# Replacements in an antibody Fv against a Rhodospirillales cyclase

The target is a cyclase from Rhodospirillales, or possibly one domain of it: MWTGDEADRPPLDIDARWIRVTEVRSPFVLFEFTIGDPDLTVELIMPYPAFEEFRRVQHAIVDISPEAAAPLRALAARTPAAVAM

The starting Fv, numbered sequentially along each chain: VH: DVQLQESGPSLVKPSQTLSLTCSVTGDSIYPNALSWIRKFPGNRLEYMGYVLFLNFTFYNPSLKSRISITRDTSKNQYYLDLNSVTTEDTATYYCANVFMDYWGQGTLVTVSA VL: DIVLTQSPATLSVTPGNSVSLSCRASQSDDGFNHWYQQKSHESPRLLIKYVDTLASGIPSRFSGSGSGTDFTLSINSVETEDFGMYFCQQLDVNYFTFGGGTKLEIK

Co-folded model of the target and the binder:
């Protein structure tokens, strides 16, 4: 619960980009993408090659939900994203 | 729940551009991602392509020079343009989410002189 | 460039009997096989996803199996509402391909 004013919060890193992979529905990766403020989060769907290129271009920090980890590894092993693009 | 509805002309002349709209209402669990599929007379289905967030697209190679799939997020609408149509493009056209578990009702487009 | 060949093209069956529909891919791929049903005047309906997983709301008399290049949709004890077209689909990052379909009709 937010209980303070803006001065009590650490400064936002407006350059930080975050990806949280929430689900894999082959060949698609479902993820949340955050720029700086956690409240500025969008939900996205991309095929694996596009997801890898997006991750690379955004220089994003990636967090993978436990249920998505094994399916994502399997998809990555079958689909060389950077080379295929 | 997501609901999809195709709209557009039912008759298009050869060499013209076929233009269709898919209107999406309801829960948008998978926002900004939509596919187009068509069914020919004779019951053959063809996947045409999809559009995703940031206008990332995939087009069936057989259509790549003629097809454009776009979106307008402010209207929650998606568009199919198919250029230079012939009678062989006569089909029922469907929009569906990219996982194809939600489909529109389909719209028959006839290409005839 | 994957071709999915469904056989037979038409399958006549008496209600109560069981059937199997075949889908063969022209090459083995890492994509996933899905099955759709389309009845007259209806949109396609997802039946089986990822080879063998029932889609939401689909009766348990439907099942899927297969691997590599050979996939099967089975209907145990066909009911009158099951008649119509059945399509397999193969998905991969580079292609989204439907088979030619099998028409299931009353014998």
């Amino acid at each position: 619960m937010w209980t303070g004013d803006e001065a009590d919060r650490p400064p936002l890193d407006i350059d930080a980009r975050w990806i949280r992979v929430t689900e894999v529905r082959s060949p698609f990766v479902l993820f949340e993408f955050t720029i700086g403020d956690p409240d500025l989060t969008v939900e996205l769907i991309m095929p694996y090659p596009a997801f890898e290129e997006f991750r690379r271009v955004q220089h994003a920090i990636v967090d993978i939900s436990p249920e998505a980890a094994a399916p994502l590894r399997a998809l990555a092993a079958r689909t060389p994203a950077a080379v295929a693009m | 729940d997501v609901q999809l509805q195709e709209s557009g002309p039912s008759l298009v002349k050869p060499s013209q551009t076929l233009s269709l709209t898919c209107s999406v209402t309801g829960d948008s669990i998978y926002p900004n991602a939509l596919s187009w599929i068509r069914k020919f007379p004779g019951n053959r289905l063809e996947y045409m392509g999809y559009v995703l967030f940031l206008n990332f697209t995939f087009y069936n190679p057989s259509l790549k020079s003629r097809i454009s799939i776009t979106r307008d997020t402010s209207k929650n609408q998606y568009y199919l343009d198919l250029n230079s149509v012939t009678t062989e493009d006569t089909a029922t056209y469907y929009c569906a989410n990219v996982f194809m578990d939600y489909w529109g009702q389909g719209t028959l487009v006839t290409v005839s002189a | 460039d994957i071709v999915l060949t469904q056989s037979p093209a038409t399958l006549s069956v008496t209600p109560g009997n069981s059937v199997s529909l075949s889908c063969r891919a022209s090459q083995s791929d890492d994509g996933f096989n899905h099955w759709y049903q389309q009845k007259s005047h209806e949109s396609p309906r997802l039946l089986i996803k990822y080879v063998d997983t029932l889609a939401s709301g689909i009766p348990s008399r439907f099942s899927g199996s297969g691997s590599g290049t050979d996939f099967t949709l089975s209907i145990n004890s066909v009911e009158t509402e099951d008649f119509g077209m059945y399509f397999c689909q193969q998905l991969d990052v580079n292609y989204f391909t439907f088979g030619g379909g099998t028409k299931l009709e009353i014998k």

All structures and binding effects here are model predictions, and experiments could show otherwise.

## Trial 1: VH L54Y

VH L54, in CDR-H2, only grazes target F54. Tyrosine is predicted to be tolerated, with no gain, so the starting design remains the baseline. The new ring rests against target L44, apparently trading one modest hydrophobic contact for another.

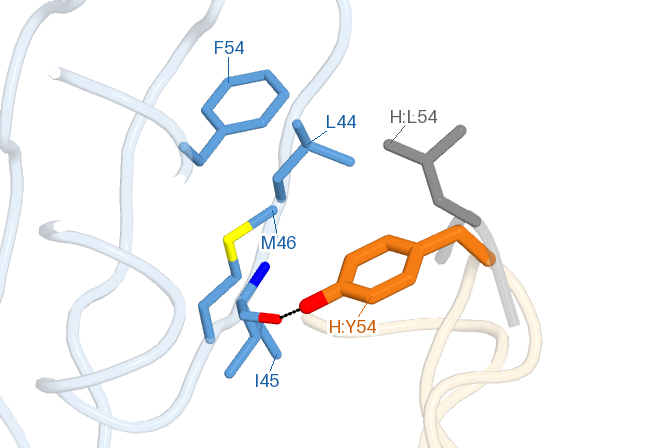
VH L54Y, with the old side chain gray, the new one orange, and target L44, I45, M46 and F54 blue. Dashes in these pictures mark polar contacts in a single prediction; the text counts only contacts that most of the models share.

## Trial 2: VH F56Y/F58Y

In CDR-H2, VH F56 lies against target P47 and A50, while VH F58 has no stable target contact. The pair is computed to be favorable and joins the baseline. VH Y56 now meets target M46 and A50, and VH Y58 stays free of the target. Hydroxyls may suit these rings if they are partly exposed, but neither replacement can be credited alone.

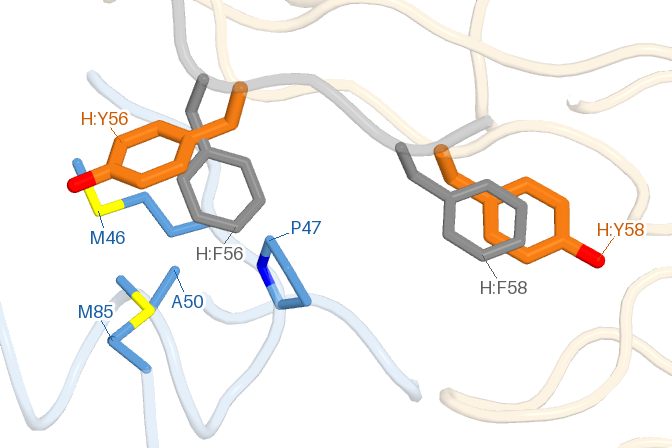
VH F56Y/F58Y with target M46, P47, A50 and M85.

## Trial 3: VL Y50G/L91A

VL Y50 in CDR-L2 contacts target R25, and VL L91 in CDR-L3 contacts target P27. The variant comes out level in the prediction and is not kept. VL G50 loses contact, but VL A91 still reaches target P27, where VL F96 takes over from VL V93. VL F32 also leaves target R78. Neither large side chain seems essential here.

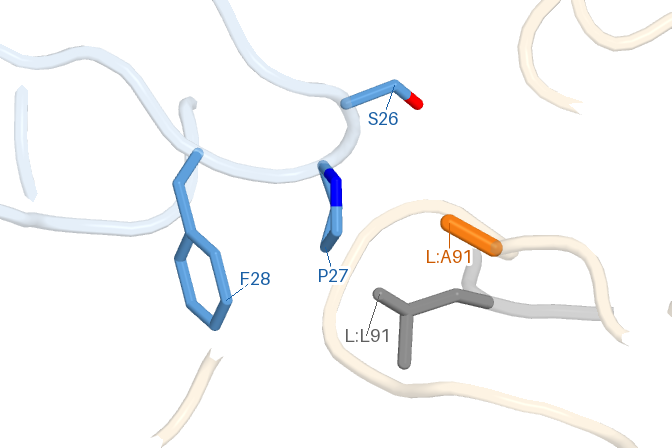
VL L91A with target S26, P27 and F28.

## Trial 4: VL D92Y

VL D92, in CDR-L3, brushes target P27 and R78. With tyrosine the design is less likely to bind, by the model, so aspartate stays. The ring finds no lasting partner, and losing a negative charge near target R78 may be the cost.

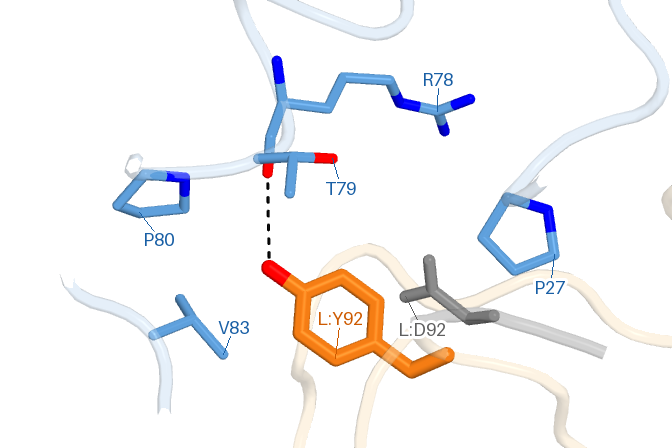
VL D92Y with target P27, R78, T79, P80 and V83.

## Trial 5: VH L54R/F99I

VH L54 lightly touches target M46 and F54, while VH F99 in CDR-H3 nestles among target R25, F28, L30 and I45. The pair is predicted to be severely damaging and is dropped. The model cannot place this Fv reliably. Losing the well-surrounded aromatic ring is a plausible cause, though a new charge beside hydrophobic residues could contribute.

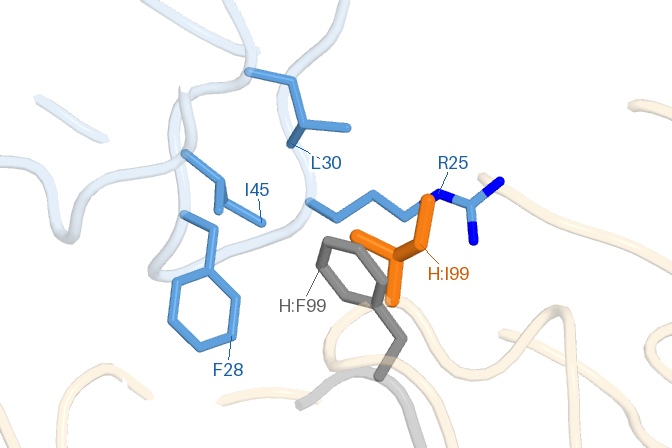
VH F99I with target R25, F28, L30 and I45.

## Trial 6: VL F32S

VL F32, in CDR-L1, rests on target S26 and R78. Serine is computed to be unfavorable, and the baseline stands. It only skims target S26, which suggests that the ring's packing is lost with nothing to compensate.

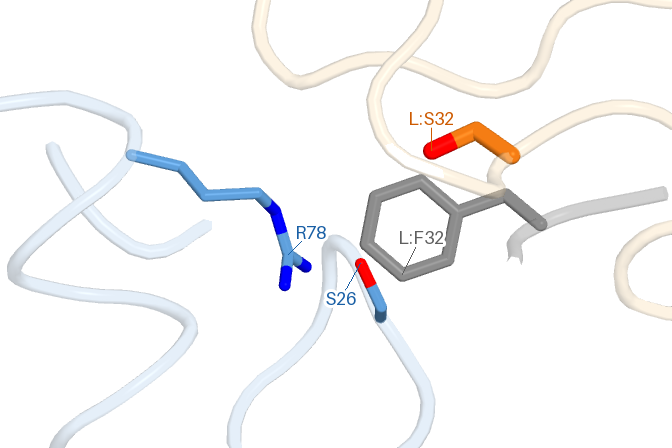
VL F32S with target S26 and R78.

## Trial 7: VL Y50F/V93P

VL Y50 lies against target R25, and VL V93 in CDR-L3 against target P27, P49 and T79. This variant falls far behind in the prediction and is discarded. No dependable binding geometry emerges. Since glycine at VL 50 is tolerated in trial 3, proline distorting CDR-L3 is the likelier cause, although it is not tested alone.

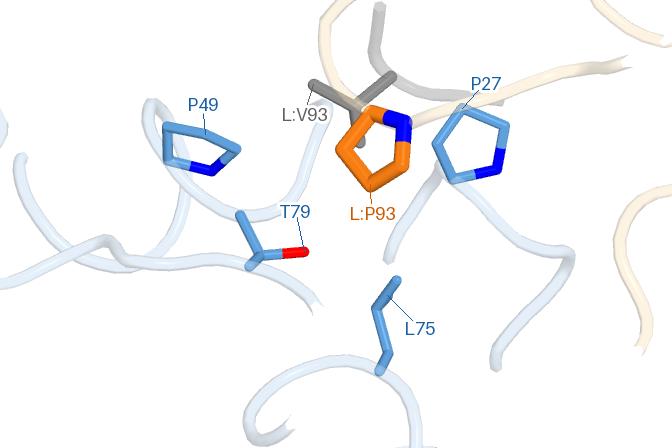
VL V93P with target P27, P49, L75 and T79.

## Trial 8: VL D30Y/D92L

VL D30 in CDR-L1 and VL D92 both graze target R78, and the latter also grazes target P27. The model makes this variant far less likely to bind, so both aspartates remain. Its position on the target is uncertain. Removing both acids near an arginine may cost electrostatic attraction, consistent with trial 4.

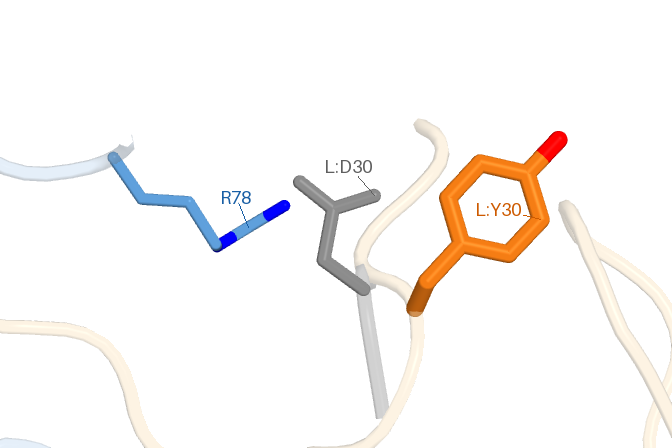
VL D30Y with target R78.

## Trial 9: VH F53R

VH F53, in CDR-H2, sits against L44 on a target strand. Arginine is predicted to be advantageous and enters the baseline. It keeps that contact, reaches target V42 and hydrogen-bonds to the backbone of target E43, while VH L54 settles onto target L44. Arginine probably suits this strand because its long stem packs while its tip donates a hydrogen bond.

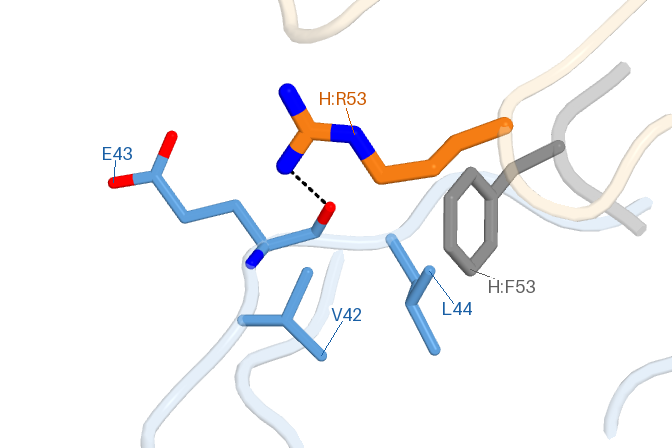
VH F53R with target V42, E43 and L44.

## Trial 10: VL F32G/F96W

VL F32 contacts target S26 and R78, and VL F96 in CDR-L3 contacts target F28. Together the replacements are computed to be neutral, leaving the baseline unchanged. Glycine makes no stable contact, tryptophan stays on target F28, and VL D30 moves against target R78. That shift or the larger ring may offset the loss of VL F32.

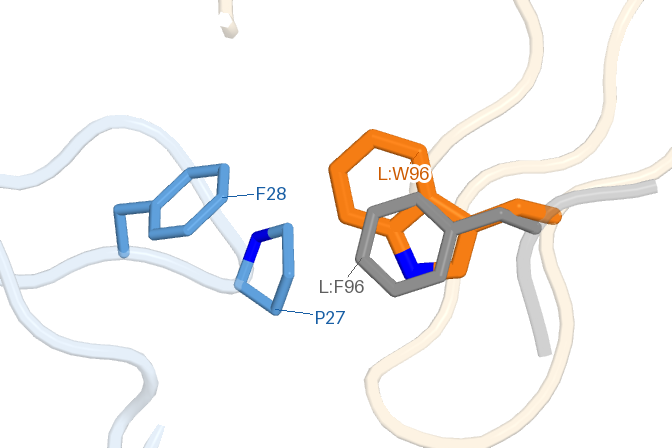
VL F96W with target P27 and F28.

## Trial 11: VH L34E/VL L91S

VH L34, in CDR-H1, has no lasting target contact, while VL L91 leans on target P27. The pair comes out ahead in the prediction and is carried forward. VH E34 also stays off the target, and VL S91 only brushes target P27. Elsewhere, VH P31 gains target L44 and VH Y30 loses target I45. These contacts do not clearly explain the gain, and neither replacement is isolated.

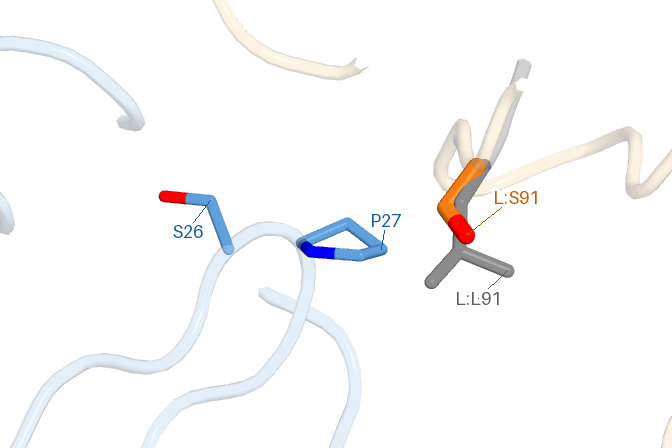
VL L91S with target S26 and P27.

## Trial 12: VL Y95H/F96L

In CDR-L3, VL Y95 makes no consistent target contact, and VL F96 meets target F28. The replacements are computed to be unfavorable and are not kept. Neither new side chain engages the target, and VL F32 slips off target P27. The lost aromatic contact is the likely cost.

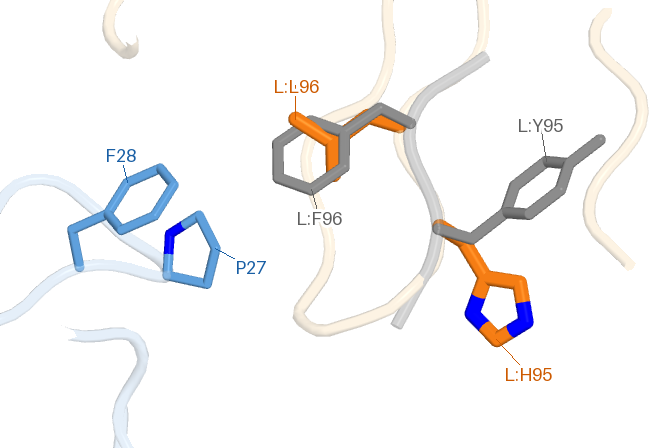
VL Y95H/F96L with target P27 and F28.

## Trial 13: VH I29R/VL F96L

VH I29, in CDR-H1, has no regular partner on the target, whereas VL F96 has target F28. By the model, this variant is less likely to bind, and the baseline holds. VH R29 just reaches target E43. VL L96 and S91 contact target P27 as VL F32 and V93 leave it, and VL Y50 loses its packing against target S26. Leucine's failure to hold target F28 is again suspect.

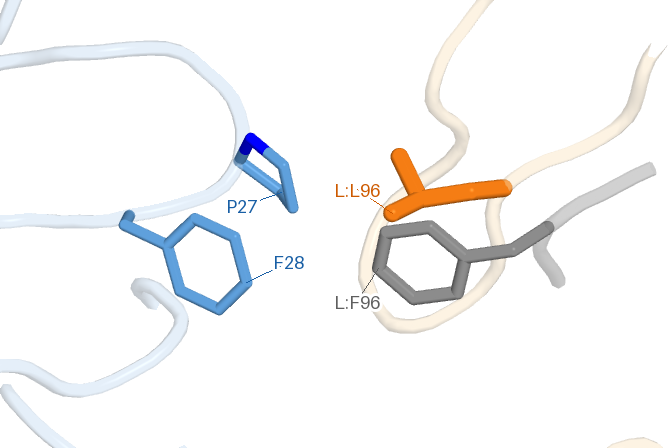
VL F96L with target P27 and F28.

## Trial 14: VL F96L

VL F96, resting on target F28, is now replaced alone. Leucine is predicted to be damaging, so phenylalanine stays. VL L96 has no stable contact and VL F32 loses target P27, although VL Y50 gains target R25. This replacement could thus account for trials 12 and 13. With tryptophan tolerated in trial 10, the position appears to need an aromatic ring.

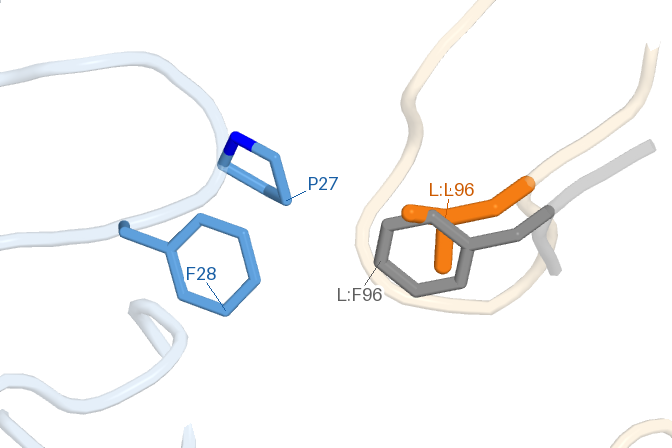
VL F96L alone, with target P27 and F28.

## Trial 15: VH F99Y

VH F99 sits among target R25, F28, L30 and I45. Tyrosine comes out behind in the prediction and is set aside. It keeps target R25 and I45 but loses F28 and L30. VH Y30 loses its hydrogen bond to target E23, and VH P31 leaves target E43 and L44, though VL S91 gains contacts with target S26 and P27. The hydroxyl probably fits poorly in this largely hydrophobic site.

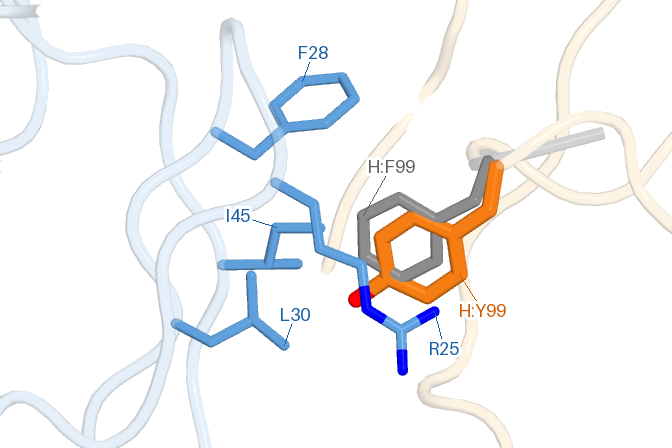
VH F99Y with target R25, F28, L30 and I45.

## Trial 16: VH L52I/VL Y50K

VH L52, in CDR-H2, contacts target I45, while VL Y50 lies on target S26 and hydrogen-bonds to its backbone. The pair is computed to be strongly unfavorable and is dropped. Isoleucine only skims target I45, M46 and P47, and lysine finds no steady partner. VH P31 loses target E43, L44 and I45, although VH Y30 regains the last. Altered branching may loosen packing on the strand, and lysine may be repelled by target R25, but the effects cannot be separated.

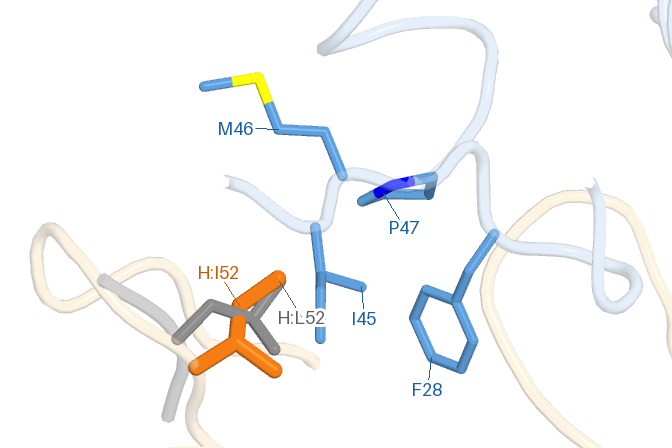
VH L52I with target F28, I45, M46 and P47.

## The final design: VH L34E/F53R/F56Y/F58Y and VL L91S

The best design is the baseline from trial 11. It comes out far ahead of the start in the prediction, with a confidently modelled interface.

Its sequence: VH: DVQLQESGPSLVKPSQTLSLTCSVTGDSIYPNAESWIRKFPGNRLEYMGYVLRLNYTYYNPSLKSRISITRDTSKNQYYLDLNSVTTEDTATYYCANVFMDYWGQGTLVTVSA VL: DIVLTQSPATLSVTPGNSVSLSCRASQSDDGFNHWYQQKSHESPRLLIKYVDTLASGIPSRFSGSGSGTDFTLSINSVETEDFGMYFCQQSDVNYFTFGGGTKLEIK

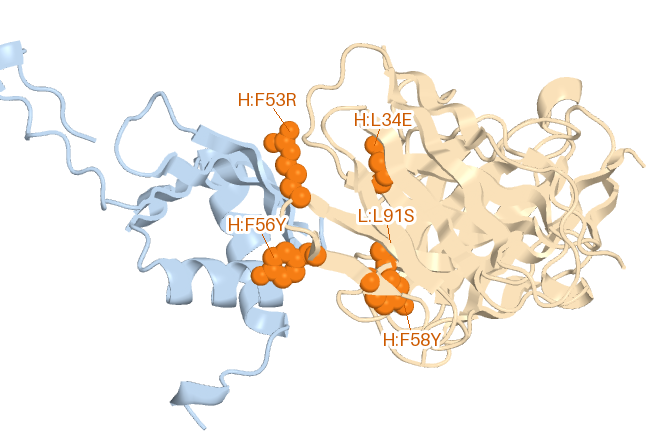
The final complex, with the target pale blue, the Fv pale orange, and side chains that differ from the start as orange spheres.

## What this target wants from a binder

The predictions favor a hydrophobic core around target F28, formed by VH Y50, V98 and F99 with VL F96. Phenylalanine is preferred at VH 99, and an aromatic ring at VL 96.

Along the target strand from V42 to P47, they favor packing from VH P31, L52 and L54, with arginine at VH 53 to bond to the backbone. Tyrosines at VH 56 and 58 are favored as a pair, as are VH E34 and VL S91.

Polar contacts complete the modelled interface. VH Y30 hydrogen-bonds to target E23 and R25, VH D101 forms a salt bridge with target R25, and VL D92, best kept acidic, forms one with target R78.

The predictions argue against tyrosine at VH 99 or VL 92, leucine at VL 96, and shrinking VL F32 without compensation. Their largest penalties fall on VH L54R/F99I, VL Y50F/V93P, VL D30Y/D92L and VH L52I/VL Y50K, each tested only as a pair.